The target is a RelE/ParE family toxin from a Campylobacter toxin-antitoxin system. The site is a helical surface and a neighbouring N-terminal strand, where hydrophobic side chains lie among charged ones.

Target sequence: MVIRRTARFNLELKAVFDFIAKDSPSRAQGFISKLLDAVELLSDNPRLGRAITDDKRELIAKGYVIPYLIDKDAIKLLGIYKANEWEA

The starting binder is a 125-residue nanobody: AVQLQASGGGFVQPGGSLRLSCAASGFIFGFYPMGWFRQAPGKEREFVSAIKWNDKSTYYADSVKGRFTISRDNSKNTVYLQMNSLRAEDTATYYCAASDTFSKPYSPEELYDYWGQGTQVTVSS

Predicted starting complex, target first:
Amino acid sequence: MVIRRTARFNLELKAVFDFIAKDSPSRAQGFISKLLDAVELLSDNPRLGRAITDDKRELIAKGYVIPYLIDKDAIKLLGIYKANEWEA
Amino acid sequence: AVQLQASGGGFVQPGGSLRLSCAASGFIFGFYPMGWFRQAPGKEREFVSAIKWNDKSTYYADSVKGRFTISRDNSKNTVYLQMNSLRAEDTATYYCAASDTFSKPYSPEELYDYWGQGTQVTVSS
């Protein structure tokens, strides 16, 4: 399946990168690469995340929650937030 | 705005080498898969190589395996294509591209949302 990003996902991914990059840009890139590797697994395993609704799921990876939709032949990434900060 | 600028093309004899560069701006470069495509006159544009967000996950068209090497330097926002053992058939305009989409094997051009202008490579005796 194809995995598509939203503007919100990209913005929130940048926030994760920027937070880590204050300490080390190299560690930030390494973390983002591993997070994106985990997201890429959805291409072959679209139901890997836990179900929220019939078409909406959440992947938990590297301490972050990544909500996504399964739509026919594509996965749509909706955002990224910290796993222990669910007042959002 | 996303901008991709390819450079490093030129004239080379068969068996020679060239290194293409693609400088990127307008996005966080390390978040994006990058690809190289080429188009010869009168032919459809074809996949050459792709690299994921890190330098360890690379893909090549069968016609260039063992001769071309894709790499990236995230600190310089640049992707490279080292082309060795060049042949007349490698003559084309080479384009770099970036994708908002994840889909292995990263070879379909429809996956790529941002394109550079291209740089001409001519392999001739």

Numbering is sequential along each chain, and CDR1 to CDR3 are the nanobody's binding loops. Every structure and every effect on binding described here comes from computation, with no experiment behind it. Each mutant is made from, and compared with, the best design so far, called the incumbent.

## Mutant 1: CDR2

Binder Lys52 forms salt bridges with target Asp37 and Glu40, while binder Trp53 lies along the same helix from Ser33 to Glu40. How does Lys52→Asn + Trp53→His affect the favourability of binding?

It is predicted to go down. Asn52 offers only a hydrogen bond to Glu40, and His53 no longer rests against that residue. Lost charge pairing and a smaller ring may both contribute.

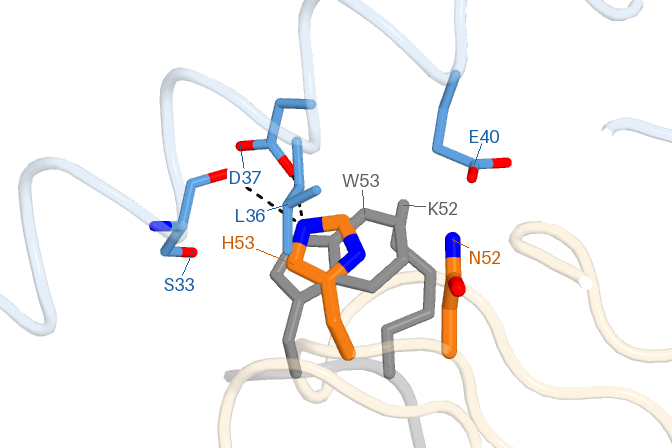
Lys52→Asn + Trp53→His, with old side chains gray, new ones orange, and target Ser33, Leu36, Asp37 and Glu40 blue. Dashes in these pictures mark polar contacts in a single prediction; the text follows the consensus of the predictions, so the two can differ.

## Mutant 2: CDR1 and CDR3

The backbone of binder Gly30 hydrogen-bonds to target Gln29, and binder Ser103 touches target Val2. How would Gly30→Ser + Ser103→Arg change engagement with the target?

Modelled engagement stays about the same, so neither edit is kept. Ser30 hydrogen-bonds to and leans on Gln29, and Arg103 reaches target Met1 as well as Val2. These extra contacts apparently add little.

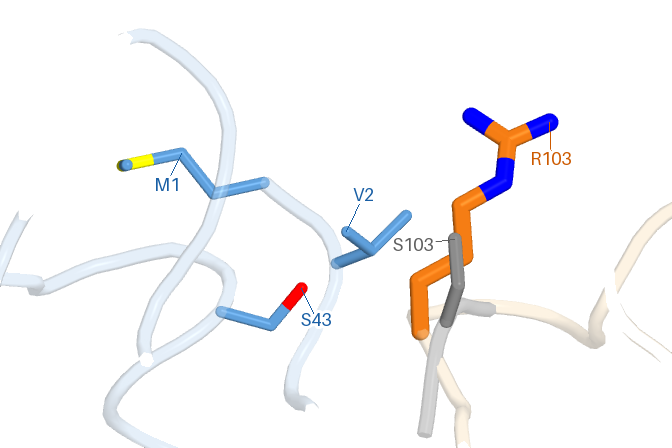
Ser103→Arg beside target Met1, Val2 and Ser43.

## Mutant 3: CDR2 and CDR3

Binder Trp53 covers the target helix, while Phe102 pairs its backbone with target Ile3 and nestles among Ile3, Arg5, Leu36 and Val39. How does binding shift, if at all, with Trp53→His + Phe102→Met?

The prediction shifts downward. Met102 keeps the old partners, but binder residues 52, 53 and 104 all stop packing against target Glu40. Thinner coverage there is a plausible cause.

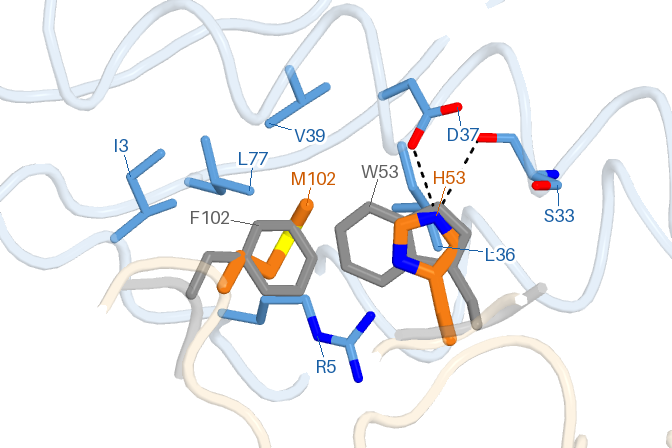
Trp53→His + Phe102→Met among target Ile3, Arg5, Ser33, Leu36, Asp37 and Val39.

## Mutant 4: two phenylalanines

In CDR1, Phe31 contacts target Leu13, Lys14, Phe17 and Ile32, while in CDR3, Phe102 spans the target's strand and helix. What does Phe31→Leu + Phe102→Glu do to the favourability of binding?

It falls sharply in the model. Leu31 misses Lys14 and Phe17. Glu102 gains a salt bridge to target Arg5 but abandons Leu36 and Val39. The charge pair probably cannot repay the lost hydrophobic packing.

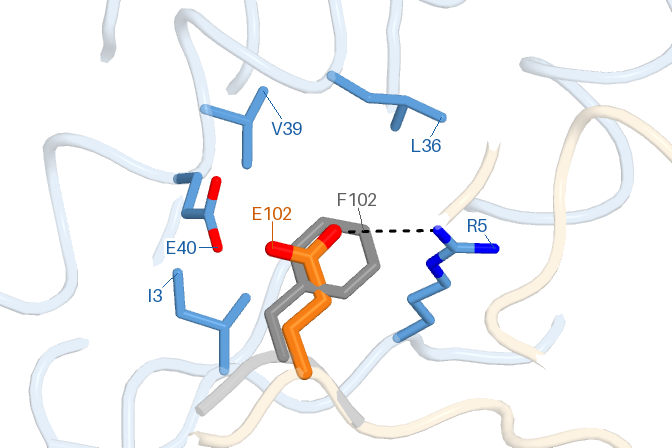
Phe102→Glu near target Ile3, Arg5, Leu36, Val39 and Glu40.

## Mutant 5: two tyrosines

Tyr32 in CDR1 rests on target Arg5, and Tyr106 in CDR3 hydrogen-bonds to target Glu40. How would Tyr32→Phe + Tyr106→Lys alter engagement?

It weakens predicted engagement. Phe32 only grazes Arg5, and Lys106 finds no lasting partner despite the acidic surface. Either loss could be responsible, as could an accompanying rearrangement of CDR1 contacts.

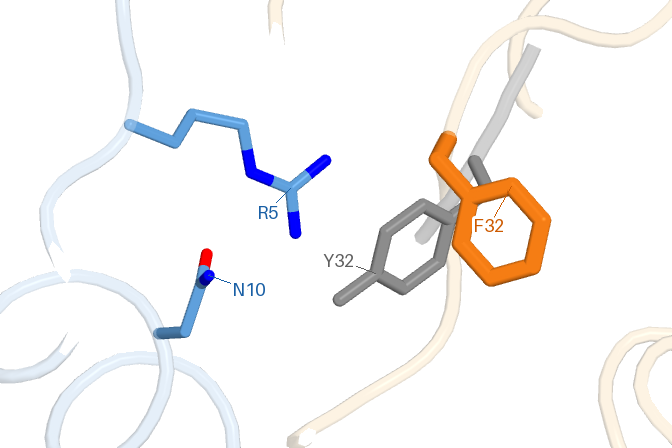
Tyr32→Phe beside target Arg5 and Asn10.

## Mutant 6: CDR3

Binder Thr101 lies against Val2 and Arg4 of the target strand, next to where Phe102 meets target Ile3. Does binding shift with Thr101→Ile + Phe102→Met?

Computed binding hardly moves, and the starting design remains the incumbent. Ile101 makes only faint contact with the strand, while Met102 preserves the ring's contacts and adds target Glu40. A flexible hydrophobic side chain seems tolerable at 102, though the edits could offset each other.

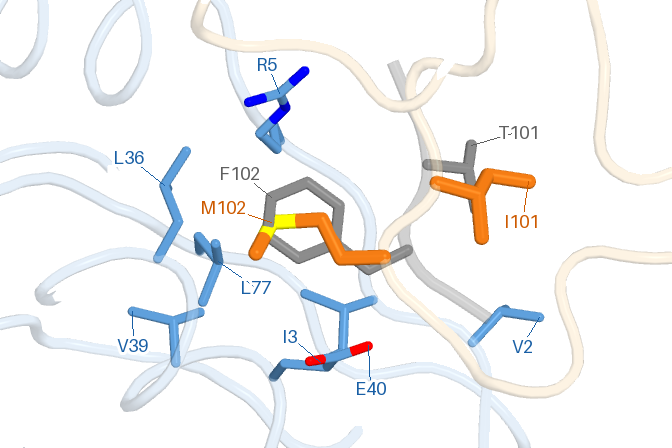
Thr101→Ile + Phe102→Met with target Val2, Ile3, Arg5, Leu36, Val39 and Glu40.

## Mutant 7: CDR1

Binder Gly30 has its backbone bond to target Gln29, and Tyr32 leans on target Arg5. How favourable is binding after Gly30→Thr + Tyr32→Trp?

It is expected to be less favourable. Trp32 touches Arg5 and target Asn10, but Thr30 gives up the Gln29 bond. Binder Phe31 trades target Leu13 and Lys14 for Gln29 and Leu36, suggesting that its bulkier neighbours displace it.

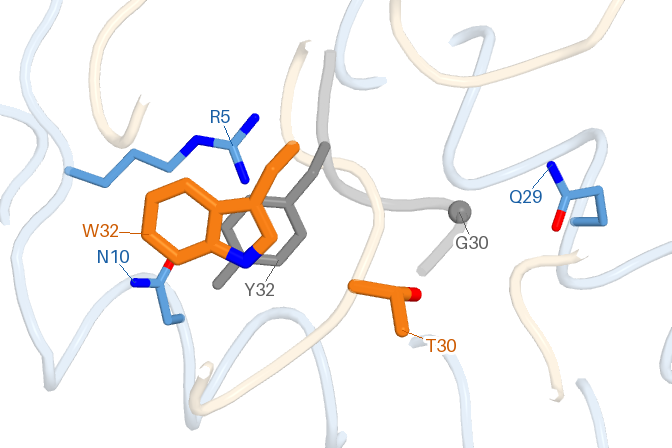
Gly30→Thr + Tyr32→Trp near target Arg5, Asn10 and Gln29.

## Mutant 8: CDR1 and CDR3

Binder Gly30 and Tyr106 hydrogen-bond to target Gln29 and Glu40, respectively. What would Gly30→Ile + Tyr106→Phe do to engagement?

Modelled engagement weakens. Ile30 settles against Gln29, but Phe106, lacking the hydroxyl, cannot hydrogen-bond to Glu40. Binder Trp53 also loses its bond to target Ser33 and its Glu40 contact. The cost may lie along this helix, although neither edit is isolated.

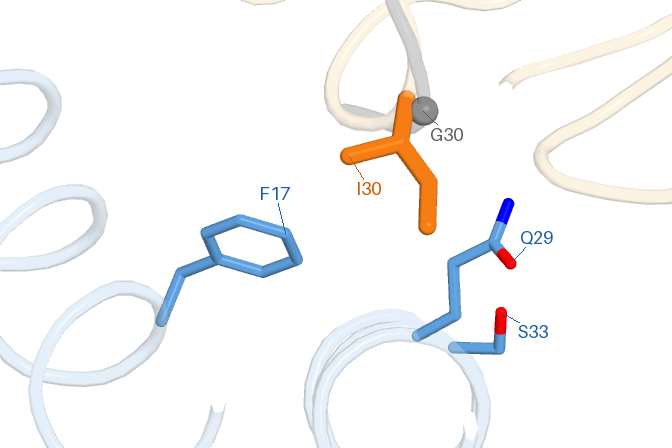
Gly30→Ile beside target Phe17, Gln29 and Ser33.

## Mutant 9: position 30

With no side chain, binder Gly30 meets target Gln29 through its backbone alone. Which way, if any, does binding shift with Gly30→Val?

It shifts upward in the prediction, and this mutant becomes the incumbent. Val30 exchanges the hydrogen bond for packing against target Phe17, Gln29 and Ile32, probably filling a mostly hydrophobic space that glycine leaves empty. Binder Ile28 also reaches Phe17, while Asn54 and framework Asn74 gain hydrogen bonds to target Ser33 and Gln29, respectively.

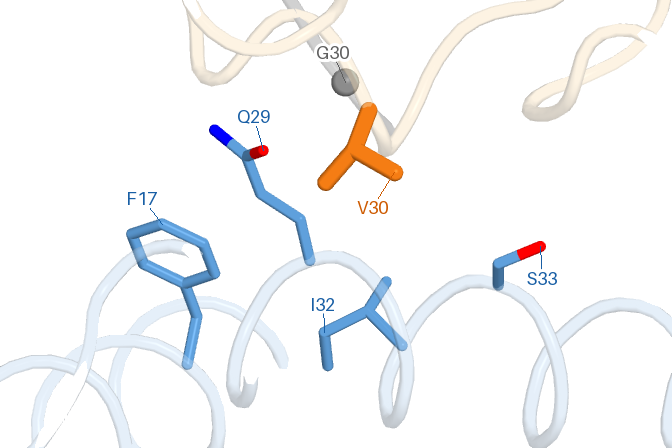
Gly30→Val among target Phe17, Gln29, Ile32 and Ser33.

## Mutant 10: CDR1 and CDR2

In the Val30 incumbent, Phe31 still touches target Leu13, Lys14, Phe17 and Ile32, and Trp53 covers target Ser33, Leu36, Asp37 and Glu40. How is favourability affected by Phe31→Met + Trp53→His?

Computed favourability goes down. Met31 lies against target Asn10 and Leu13, and His53 keeps its hydrogen bonds but stops packing against Asp37. Both edits remove aromatic surface, so this mutant alone cannot assign the blame.

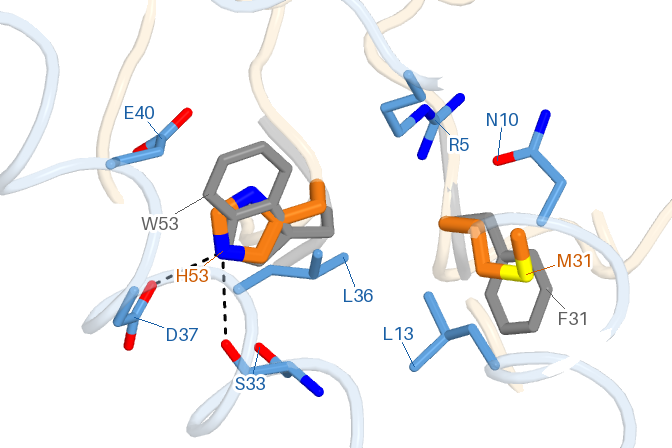
Phe31→Met + Trp53→His with target Asn10, Leu13, Ser33, Leu36, Asp37 and Glu40.

## Mutant 11: position 53

Besides covering the helix, binder Trp53 hydrogen-bonds to target Asp37 and the backbone of Ser33. How would Trp53→His alone change engagement?

It greatly weakens predicted engagement. His53 retains both bonds but loses target Glu40, and binder Lys104 lets go of target Glu40 and Asp44. The broad indole ring seems to supply packing that hydrogen bonds cannot replace. The previous mutant's milder drop hints that Met31 softens the loss.

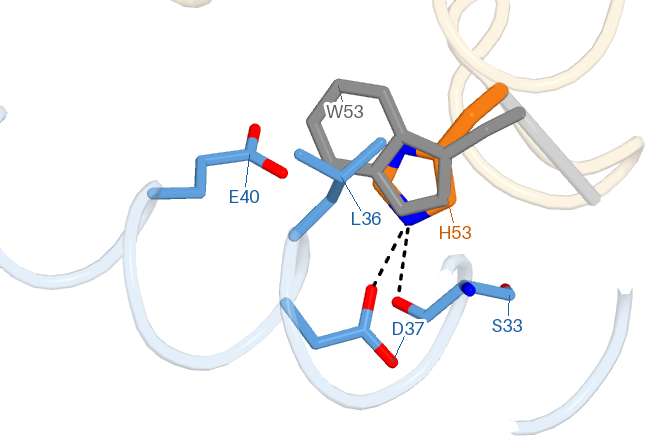
Trp53→His against target Ser33, Leu36, Asp37 and Glu40.

## Mutant 12: position 31

Binder Phe31 occupies the patch formed by target Leu13, Lys14, Phe17 and Ile32. How does binding respond, if at all, to Phe31→Leu?

The prediction shifts far downward. Leu31 keeps the backbone bond to target Arg5 but packs only against Asn10 and Leu13. Binder Ile28 loses target Phe17, and Val30 loses target Gln29 and Ile32, so branched leucine may unsettle the surrounding loop.

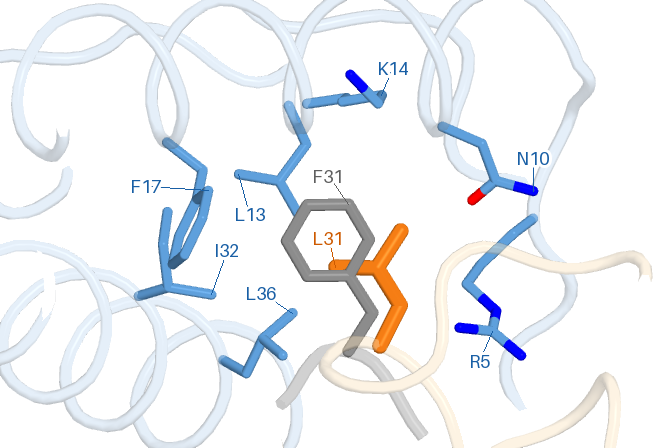
Phe31→Leu among target Arg5, Asn10, Leu13, Lys14, Phe17 and Ile32.

## Mutant 13: CDR1 and CDR2

Binder Phe31 sits on that same largely hydrophobic patch, and Asn54 hydrogen-bonds to target Ser33. What happens to favourability with Phe31→Lys + Asn54→Gly?

It drops steeply in the model. Lys31 merely brushes target Arg5 and Leu36, and Gly54 loses the hydrogen bond. A charged group probably suits the patch poorly, though the edit at 54 may share the cost.

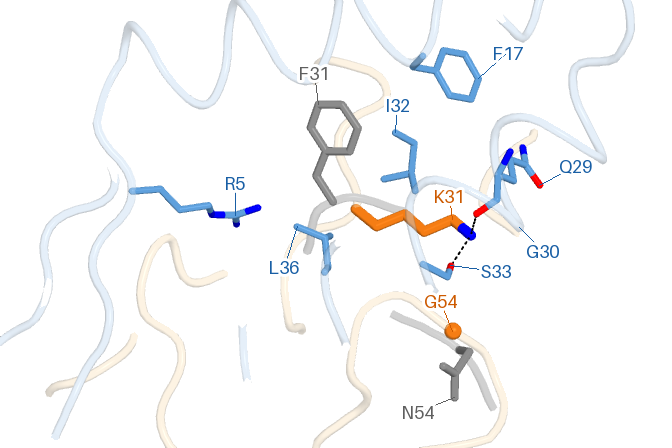
Phe31→Lys + Asn54→Gly near target Arg5, Phe17, Ile32, Ser33 and Leu36.

## Mutant 14: CDR1

Binder Ile28 and Phe31 both touch target Lys14 and Phe17, with Phe31 also reaching Leu13 and Ile32. How would Ile28→Val + Phe31→Met change engagement?

It strengthens predicted engagement, and both edits join Val30 in the incumbent. Val28 keeps the same partners, Met31 contacts target Asn10 and Leu13, and binder Asp100 gains a hydrogen bond to Asn10.

Leucine at 31 has the same partners as methionine, so those contacts do not explain the difference. Unbranched methionine may fit without disturbing its neighbours, but Val28 could contribute too.

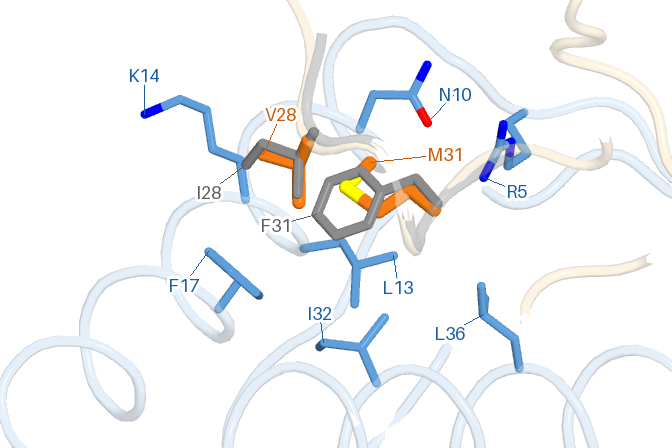
Ile28→Val + Phe31→Met with target Arg5, Asn10, Leu13, Lys14 and Phe17.

## Mutant 15: CDR2 and CDR3

In this incumbent, Trp53 still spans the target helix, and Phe102 touches target Ile3, Arg5 and Leu36. Is there a shift in binding with Trp53→His + Phe102→Met?

There is a large predicted shift downward. Met102 adds target Val39, but His53 and binder Lys104 both lose their packing against target Glu40. The resemblance to the lone histidine edit points to position 53.

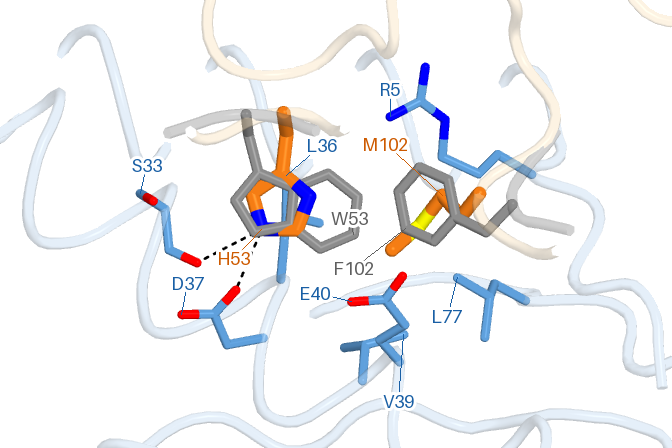
Trp53→His + Phe102→Met beside target Arg5, Ser33, Leu36, Asp37, Val39 and Glu40.

## Mutant 16: position 53

Binder Trp53 rests on target Ser33, Leu36, Asp37 and Glu40. With Val28 and Met31 in place, how does Trp53→His alone affect favourability?

Computed favourability goes far down. His53 reaches Glu40 this time but no longer packs against Asp37, while binder Lys104 and Tyr106 lose Glu40. The smaller ring apparently cannot cover both acidic residues at once.

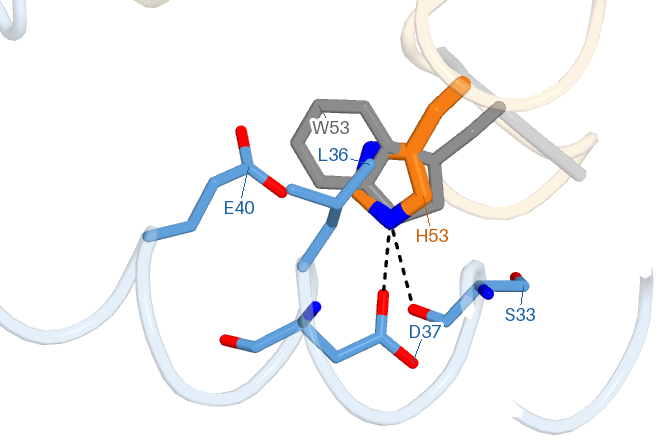
Trp53→His alongside target Ser33, Leu36, Asp37 and Glu40.

## Mutant 17: CDR2 and CDR3

Binder Asp113 has no stable contact with the target, unlike Trp53 on the helix. What would Trp53→His + Asp113→Asn mean for engagement?

Predicted engagement is much weaker, so the incumbent stands. Asn113 likewise finds no partner, His53 misses target Glu40, and binder Val30 and Asn74 stop packing against target Gln29. Removing a negative charge outside the interface does not appear to make up for the missing indole.

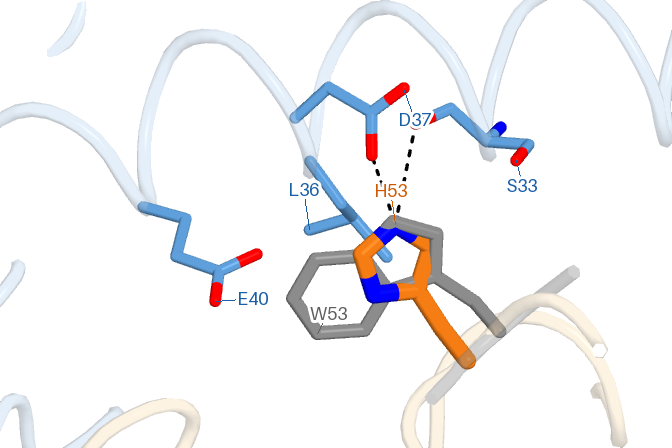
Trp53→His facing target Ser33, Leu36, Asp37 and Glu40.

## What does this target want from a binder?

The best design carries Ile28→Val + Gly30→Val + Phe31→Met, all in CDR1. It is predicted to bind far better than the start, and its interface is modelled with confidence.

Final sequence: AVQLQASGGGFVQPGGSLRLSCAASGFVFVMYPMGWFRQAPGKEREFVSAIKWNDKSTYYADSVKGRFTISRDNSKNTVYLQMNSLRAEDTATYYCAASDTFSKPYSPEELYDYWGQGTQVTVSS

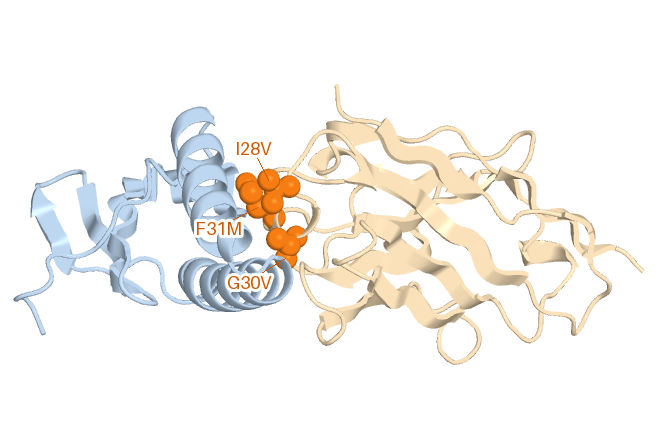
The final complex, with the target pale blue, the binder pale orange and the side chains changed from the start as orange spheres.

In CDR1, the predictions favour modest hydrophobic side chains over target Leu13, Phe17 and Ile32. Val30 has the clearest support, while Val28 and Met31 help as a pair. Along the helix bearing target Asp37 and Glu40, they favour the large ring of binder Trp53, flanked by positive Lys52 and Lys104 and the hydroxyl of Tyr106, although these three are never edited alone. Binder position 102 pairs with the target strand and appears to want a hydrophobic side chain, either phenylalanine or perhaps methionine.

The predictions argue most directly against histidine at 53 and leucine at 31. Paired edits also caution against charges at 31 or 102 and against replacing binder Tyr32, Lys52 or Tyr106. Overall, they favour adding hydrophobic packing that leaves neighbouring contacts intact.